A binder to this site on the bacterial ribonuclease VapC faces a mixed chemical problem. Acidic side chains, arginines, nonpolar groups and exposed backbone all share one surface, and any polar group that gives up water on binding needs a suitable new partner.

Target sequence: MLIDTDVLIWHLRGNARAEGVIERGATKAISVVTYMEIAQGLRNKEEARRWQSLLANFDISVLQIEERVSSKAMFWMDEFALSHGLEIPDALIAATAETHGLVLLTGNSSDYRFLPGLTIKPFKP

Starting binder, an 89-residue minibinder: MKMTLEEIQERADSVFAELQQVRRALKRGDSGGAEEDYRRINEEMEELYGEFEEIAKNDDSDAAFRLPILFIQFRRQQRKVRRTLRRLS

Here is the predicted structure of the unmutated complex.
């Protein structure tokens, strides 16, 4: 499964439901967009090390933005940015999930449910 | 006048909940007062961030680690609300 930024944030904040869902998952991944969104908000190297250790401790892999990911995101921005307010980070995260055949675990289902071919698992904190 | 880390956390959670309420109202098509609420909410969170930075600059506790994470969460919702408000103008 691909873990959306919001679910990972709940986990980092100590939410028990997020922790349980992430621990039960056999294969766990995040987009590099999610990685960077968290990293940008950290205060110092010690916090960055804690963030990196969490990824290692839970075997969470980071999926890069390959050409097919960026192409899919670009297509979805053309289709849905004006009509549905699709934003660049969400387009890239969703495209990562779709192109890898992964279920997207998210608490923001309404931000994604209009995207064709995307499988969503809703999360409630 | 110095807030504790716990007090900042509680206030920040409340302010984040207010932003979520604004977003839910906008999704229902109710934009009345949303611009003013959005501005007030942002000012409150900026004040809380300033208080946090002052009291926690050398604090490496779990509680001090979780608060930057909440601010990330807020900024993500803030961006979504701002985009919706722009589309309505």
């Amino acid at each position: 499964m691909l873990i959306d930024t919001d679910v990972l944030i709940w986990h980092l904040r100590g939410n028990a439901r997020a922790e349980g869902v992430i621990e039960r998952g056999a294969t766990k991944a995040i987009s590099v967009v999610t990685y960077m969104e968290i990293a940008q908000g950290l205060r110092n190297k010690e916090e960055a090390r804690r963030w990196q250790s969490l990824l290692a401790n839970f075997d969470i892999s980071v999926l890069q933005i390959e050409e097919r990911v960026s192409s899919k995101a670009m297509f979805w921005m053309d289709e849905f940015a004006l009509s549905h307010g699709l934003e660049i980070p969400d387009a890239l995260i969703a495209a990562t999930a779709e192109t890898h055949g992964l279920v997207l675990l998210t608490g923001n289902s309404s931000d994604y449910r209009f995207l064709p071919g995307l499988t969503i698992k809703p999360f409630k904190p | 006048m110095k807030m504790t880390l716990e007090e900042i956390q509680e206030r920040a959670d409340s302010v984040f909940a207010e932003l979520q309420q604004v977003r839910r109202a906008l999704k229902r098509g109710d934009s009345g007062g949303a611009e003013e609420d959005y501005r007030r909410i942002n000012e409150e969170m900026e004040e809380l961030y300033g208080e946090f930075e002052e009291i926690a600059k050398n604090d490496d506790s779990d509680a001090a680690f979780r608060l930057p994470i909440l601010f990330i969460q807020f900024r993500r919702q803030q961006r979504k609300v701002r985009r919706t408000l722009r589309r309505l103008s």

The binder meets the target mainly through helix 3, with further contacts from helices 1 and 2 and the loop before helix 3. Each round makes a mutation in the running best, initially the starting binder. All structures, and the binding outcomes judged from them, are computed rather than measured.

## Round 1: D62L

The binder is altered by D62L, and its predicted grip on the target loosens. D62, early in helix 3, forms a salt bridge with target R50, which leucine only grazes. New hydrogen bonds from binder S61 and R66 apparently do not make up for the lost charge pair.

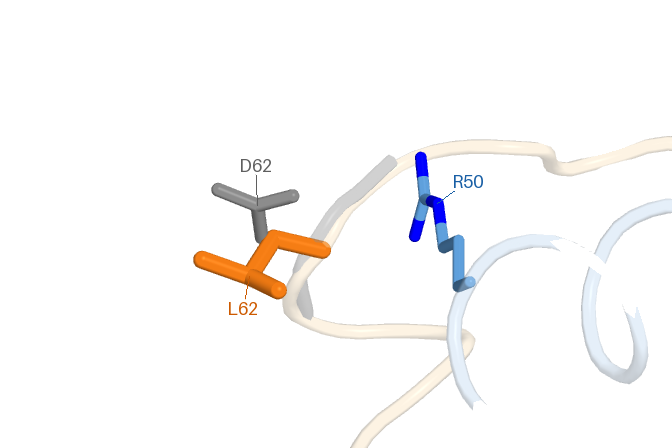
D62L beside target R50, with the old side chain gray, the new one orange and target residues blue. Only one of the repeated predictions is pictured each time, with dashes for its possible hydrogen bonds; the text goes by what most predictions agree on, which may be fewer bonds.

## Round 2: R76N

With R76N, predicted binding gets worse. On helix 3, R76 rests against target T5 and pairs with E37, whereas asparagine hardly reaches either. Binder K80 also loses its salt bridge to target E87. The small amide probably leaves this part of the site underfilled.

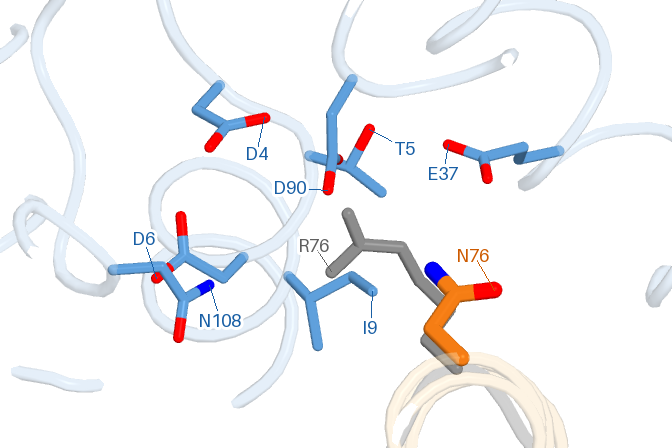
R76N among target D4, T5, D6, I9, E37, D90 and N108.

## Round 3: I69Q

The I69Q variant is predicted to bind less tightly than the running best. I69, on helix 3, lies against target I9, L12 and R13. Glutamine keeps I9 and contacts I38, hydrogen bonding to its backbone, but gives up L12 and R13. Binder I72 also loses target I38 and G41, suggesting that a polar group unsettles this largely nonpolar patch.

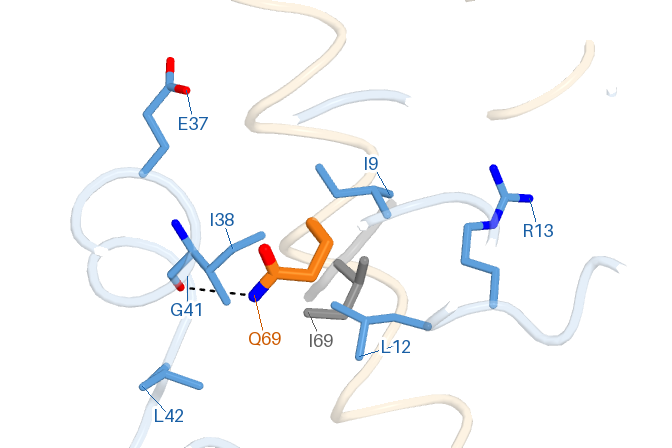
I69Q with target I9, L12, R13, I38 and G41.

## Round 4: L70K

The L70K variant's predicted engagement with the target fades sharply. Both side chains lean from helix 3 against target R13, but lysine brings a positive charge close to the arginine's own. Repulsion is the likely cause, and new salt bridges from binder R76 to target D4 and D90 do not offset it.

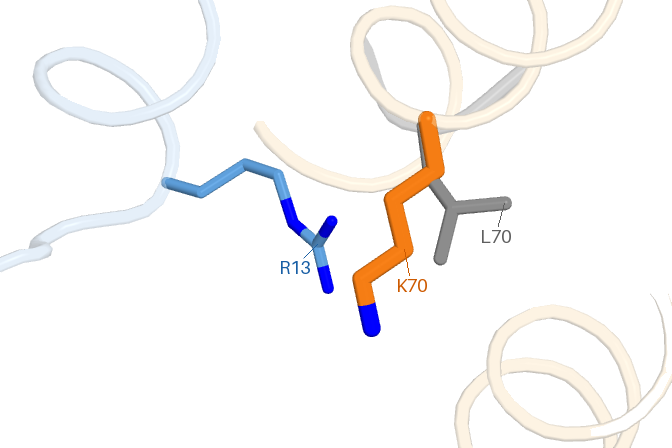
L70K next to target R13.

## Round 5: D59S

Introducing D59S brings a decline in predicted binding. Loop residue D59 makes a backbone hydrogen bond with target R43, while serine is barely in contact. Binder A56 loses its bond to R43 too, so the aspartate may help hold the loop in shape around this arginine.

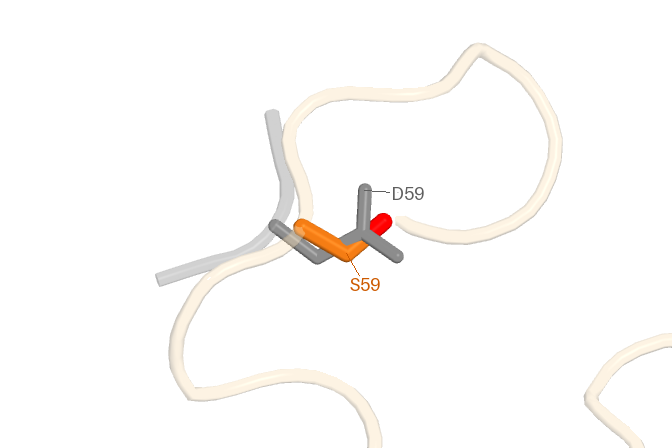
D59S, with no target residue close enough to be drawn.

## Round 6: F65L

F65L is a predicted setback. The F65 ring on helix 3 lies against target E47 and R50; leucine retains R50 but exchanges E47 for L54. The pose shifts, and although new contacts form, binder R23, K27 and A56 lose polar links to the target. The broad ring may help fix the binder's orientation.

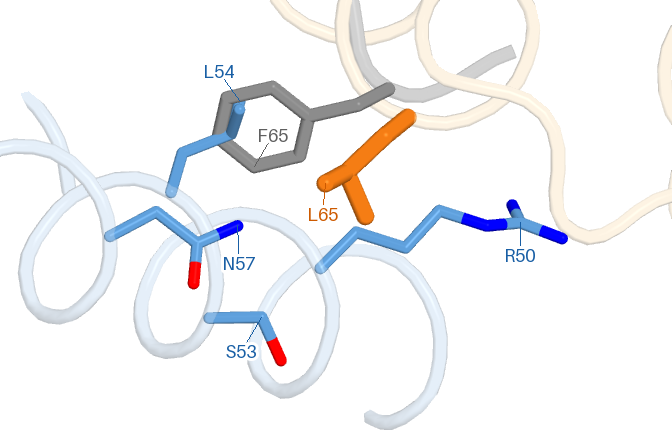
F65L with target R50, S53, L54 and N57, the old binder laid onto the new pose.

## Round 7: A64S

A64S loosens the binder's modelled grip. Like alanine, serine at this helix 3 position makes a backbone hydrogen bond with target R43. However, binder D59 loses its bond to R43, and R66 leaves target R13. The added hydroxyl finds no new target partner and may disturb the neighboring loop.

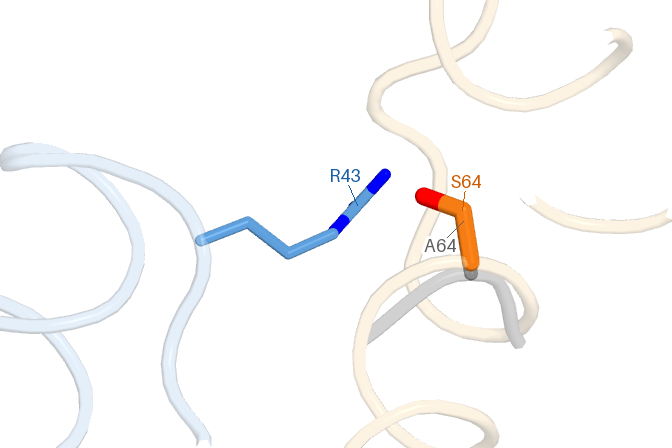
A64S beside target R43.

## Round 8: A64E

When it comes to A64E, computed binding also gets worse. Glutamate makes no lasting target contact, and the backbone bonds from binder positions 56, 59 and 64 to target R43 all disappear. Together with the serine result, this suggests little room for more than a methyl group. The starting binder remains the running best.

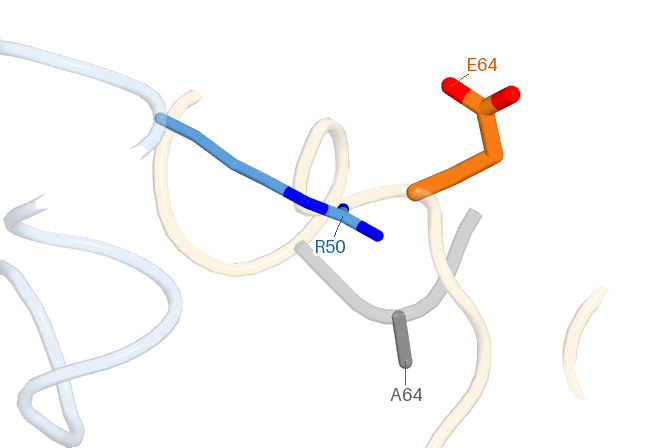
A64E with target R50, the old binder laid onto the new pose.

## Round 9: R76H

The R76H variant is predicted to bind more tightly than the running best. Histidine gives up the salt bridge to target E37 but sits against both T5 and D6. Binder R79 gains contact with target P89 and a salt bridge to D90, though some contacts elsewhere lapse. Since asparagine fared worse, the benefit probably comes from the ring's fit and not simply from removing a charge. R76H is carried forward.

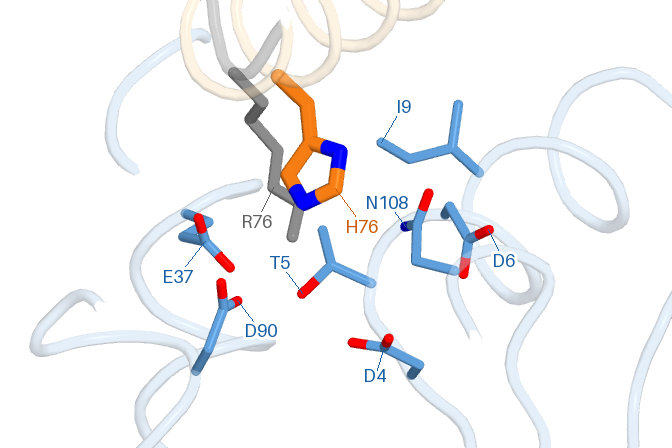
R76H among target D4, T5, D6, I9, E37, D90 and N108.

## Round 10: I72L

With I72L, modelled engagement falls steeply. I72, in the middle of helix 3, touches target I38 and G41, while leucine keeps only I38. Binder A56 and D59 also lose their bonds to target R43. The two side chains are isomers, so the position of the branch probably governs the fit against glycine.

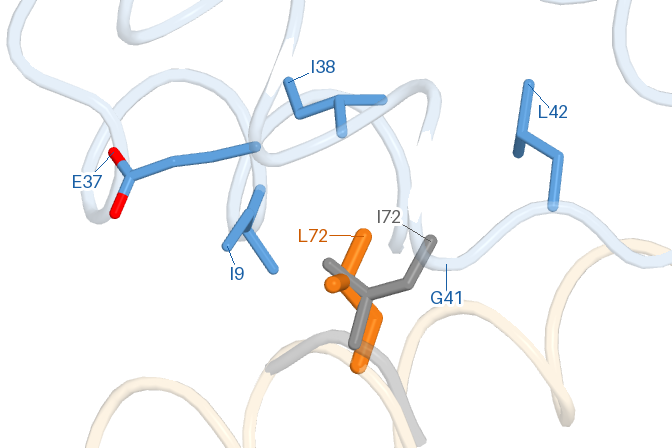
I72L with target I9, E37, I38, G41 and L42.

## Round 11: D62L

Introduced now alongside H76, D62L again yields a decline in predicted binding. The salt bridge to target R50 gives way to a glancing contact, and a new one between binder R86 and target E87 does not rescue the variant. The repeat supports a preference for an acid here.

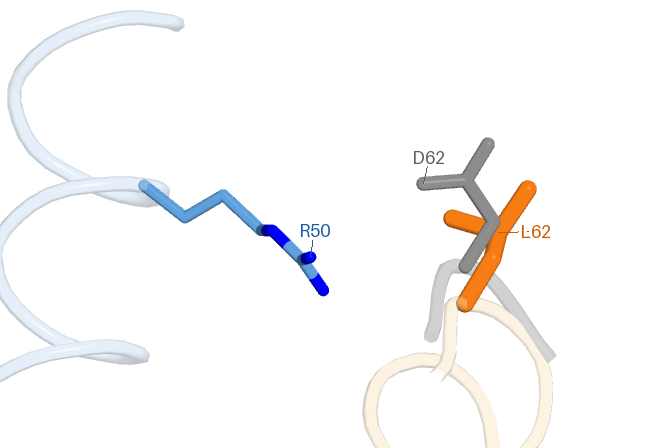
D62L beside target R50.

## Round 12: S61W

S61W is predicted to be a large setback. S61, in the loop before helix 3, only skims target R50, and tryptophan finds no stable target contact. Binder A56, D59 and P68 all lose interactions with target R43. The bulky indole probably distorts the loop's approach to the target.

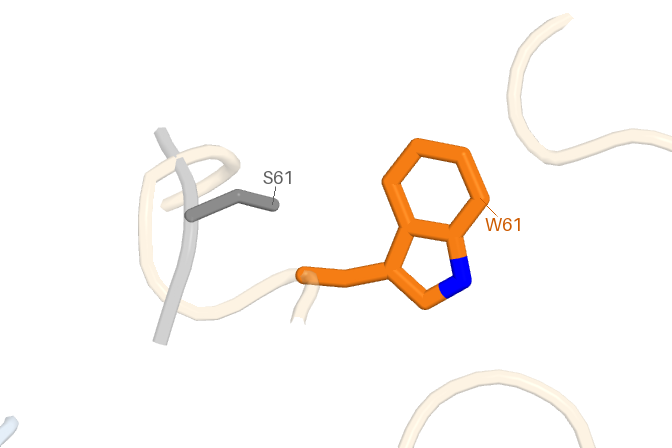
S61W, with no target residue near enough to be drawn.

## Round 13: P68N

P68N tightens the binder's predicted grip. P68, within helix 3, rests against target R43, but proline has no hydrogen bond donor. Asparagine keeps that contact, lies against E47, and hydrogen bonds to both E47 and the backbone of G41. These bonds plausibly explain the gain, and removing a proline may also relax the helix. P68N joins R76H in the running best.

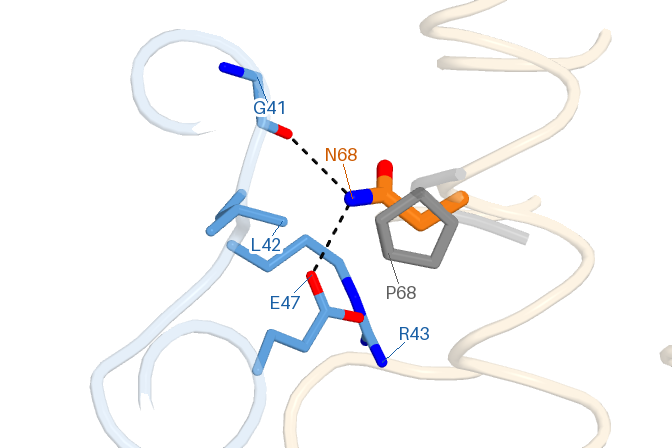
P68N with target G41, L42, R43 and E47.

## Round 14: Q73I

For Q73I, predicted binding gets much worse. Q73, on helix 3, lies against target I9 and W10 and hydrogen bonds to R13. Isoleucine touches T5 and I9 but loses both W10 and the bond, while binder F16 also leaves W10. The position appears to need a polar tip as well as a surface for packing.

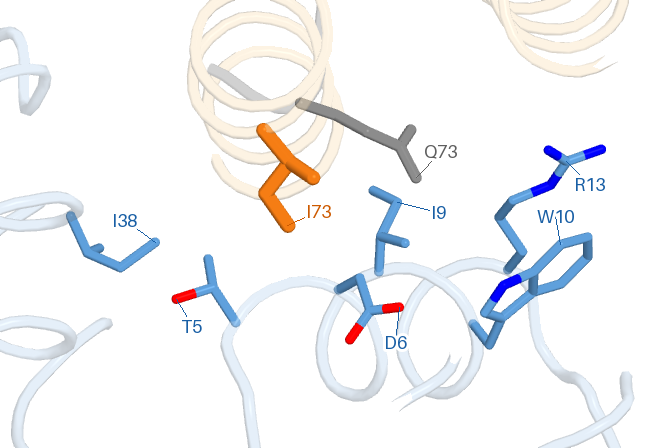
Q73I among target T5, D6, I9, W10, R13 and I38.

## Round 15: Q73H

The Q73H variant is expected to bind about as tightly as the running best. Histidine preserves the contacts with target I9 and W10 and the hydrogen bond to R13, and also rests against that arginine. Imidazole thus seems able to do the amide's job. With no clear gain, Q73 stays.

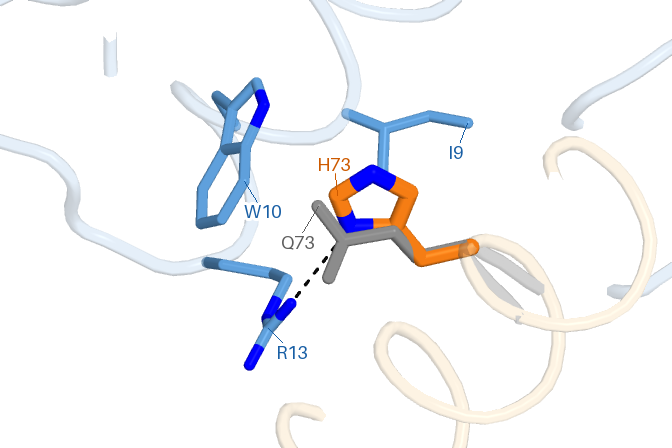
Q73H with target I9, W10 and R13.

## Round 16: H76Y

The H76Y variant's computed engagement remains about steady. Tyrosine covers target T5, D6 and I9, as histidine does in the running best, and adds a hydrogen bond to N108. Binder K80 meanwhile loses its packing against target D111. Either ring appears to suit the site, and H76 is retained.

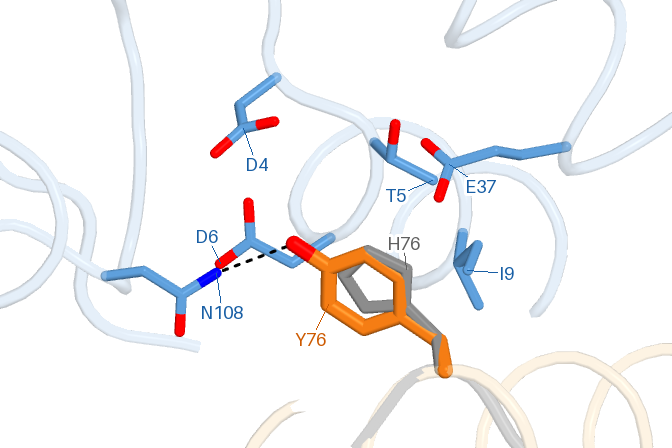
H76Y among target D4, T5, D6, I9, E37 and N108.

## Round 17: R83N

Introducing R83N produces no clear shift in predicted binding. R83, late in helix 3, forms salt bridges with target D90 and D111 and hydrogen bonds to the backbone of H84 and G85. Asparagine keeps only the G85 bond and a contact with E87. The salt bridges may be dispensable because binder R79 and K80 serve the same acids. R83 stays.

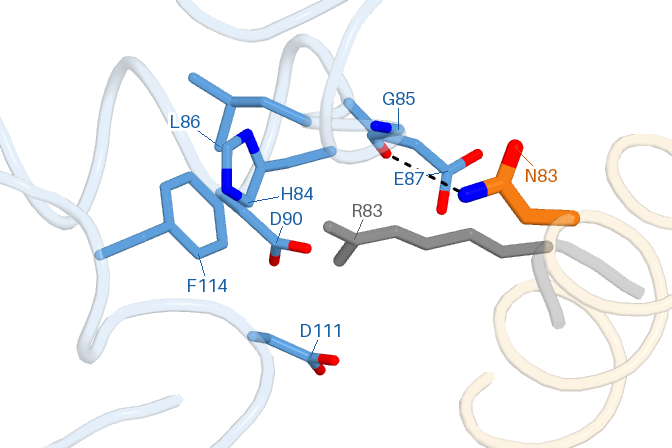
R83N with target H84, G85, E87, D90 and D111.

## Round 18: R23Y

R23Y is likely a wash in predicted binding. On helix 1, R23 hydrogen bonds to target N108 and pairs with D111, both of which tyrosine merely brushes. Binder K27 regains a hydrogen bond to target S110, while several helix 3 contacts lapse. The contacts do not fully explain why these losses cost so little. The mutation is not kept.

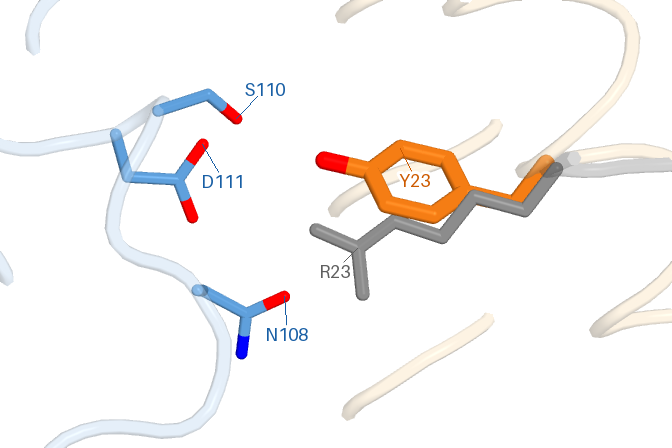
R23Y with target N108, S110 and D111.

## What the predictions favor

The best design overall is P68N + R76H. It is predicted to bind far better than the starting binder, and its interface is modelled with confidence.

Final sequence: MKMTLEEIQERADSVFAELQQVRRALKRGDSGGAEEDYRRINEEMEELYGEFEEIAKNDDSDAAFRLNILFIQFRHQQRKVRRTLRRLS

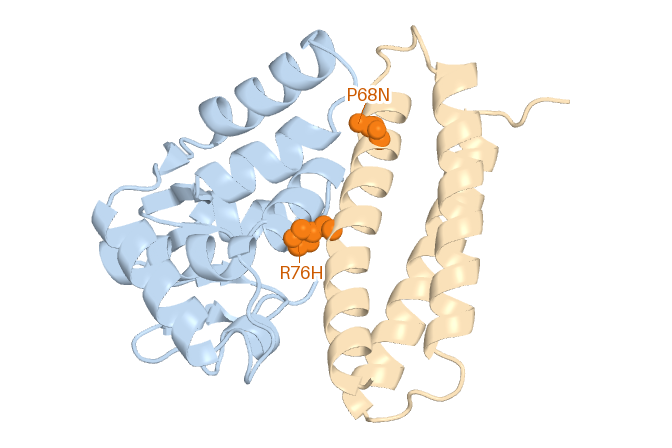
The whole final complex, with the target pale blue, the binder pale orange and the side chains changed by P68N + R76H as orange spheres.

The predictions favor a binder whose helix 3 combines closely fitted nonpolar side chains with well-placed polar groups. They prefer phenylalanine at 65 against target E47 and R50, isoleucine at 69 against L12 and R13, leucine at 70 beside R13, and isoleucine at 72 against G41. Asparagine at 68 supplies hydrogen bonds to target G41 and E47. Glutamine or histidine at 73 covers I9 and W10 while bonding to R13, and a histidine or tyrosine ring at 76 covers T5, D6 and I9.

Around the loop, the predictions favor aspartate at 62 opposite target R50, and they favor keeping D59, S61 and A64, which appear to preserve the backbone bonds to target R43. The arginines at binder positions 23 and 83 each tolerate the replacement tested, so a salt bridge alone is a poor guide to importance.

The changes to avoid, by these predictions, are above all a positive charge at 70, leucine at 72, a bulky residue at 61 and a purely nonpolar side chain at 73. Smaller penalties follow from a polar residue at 69, a short amide at 76, removal of the ring at 65 or the acid at 59 or 62, and anything larger than alanine at 64.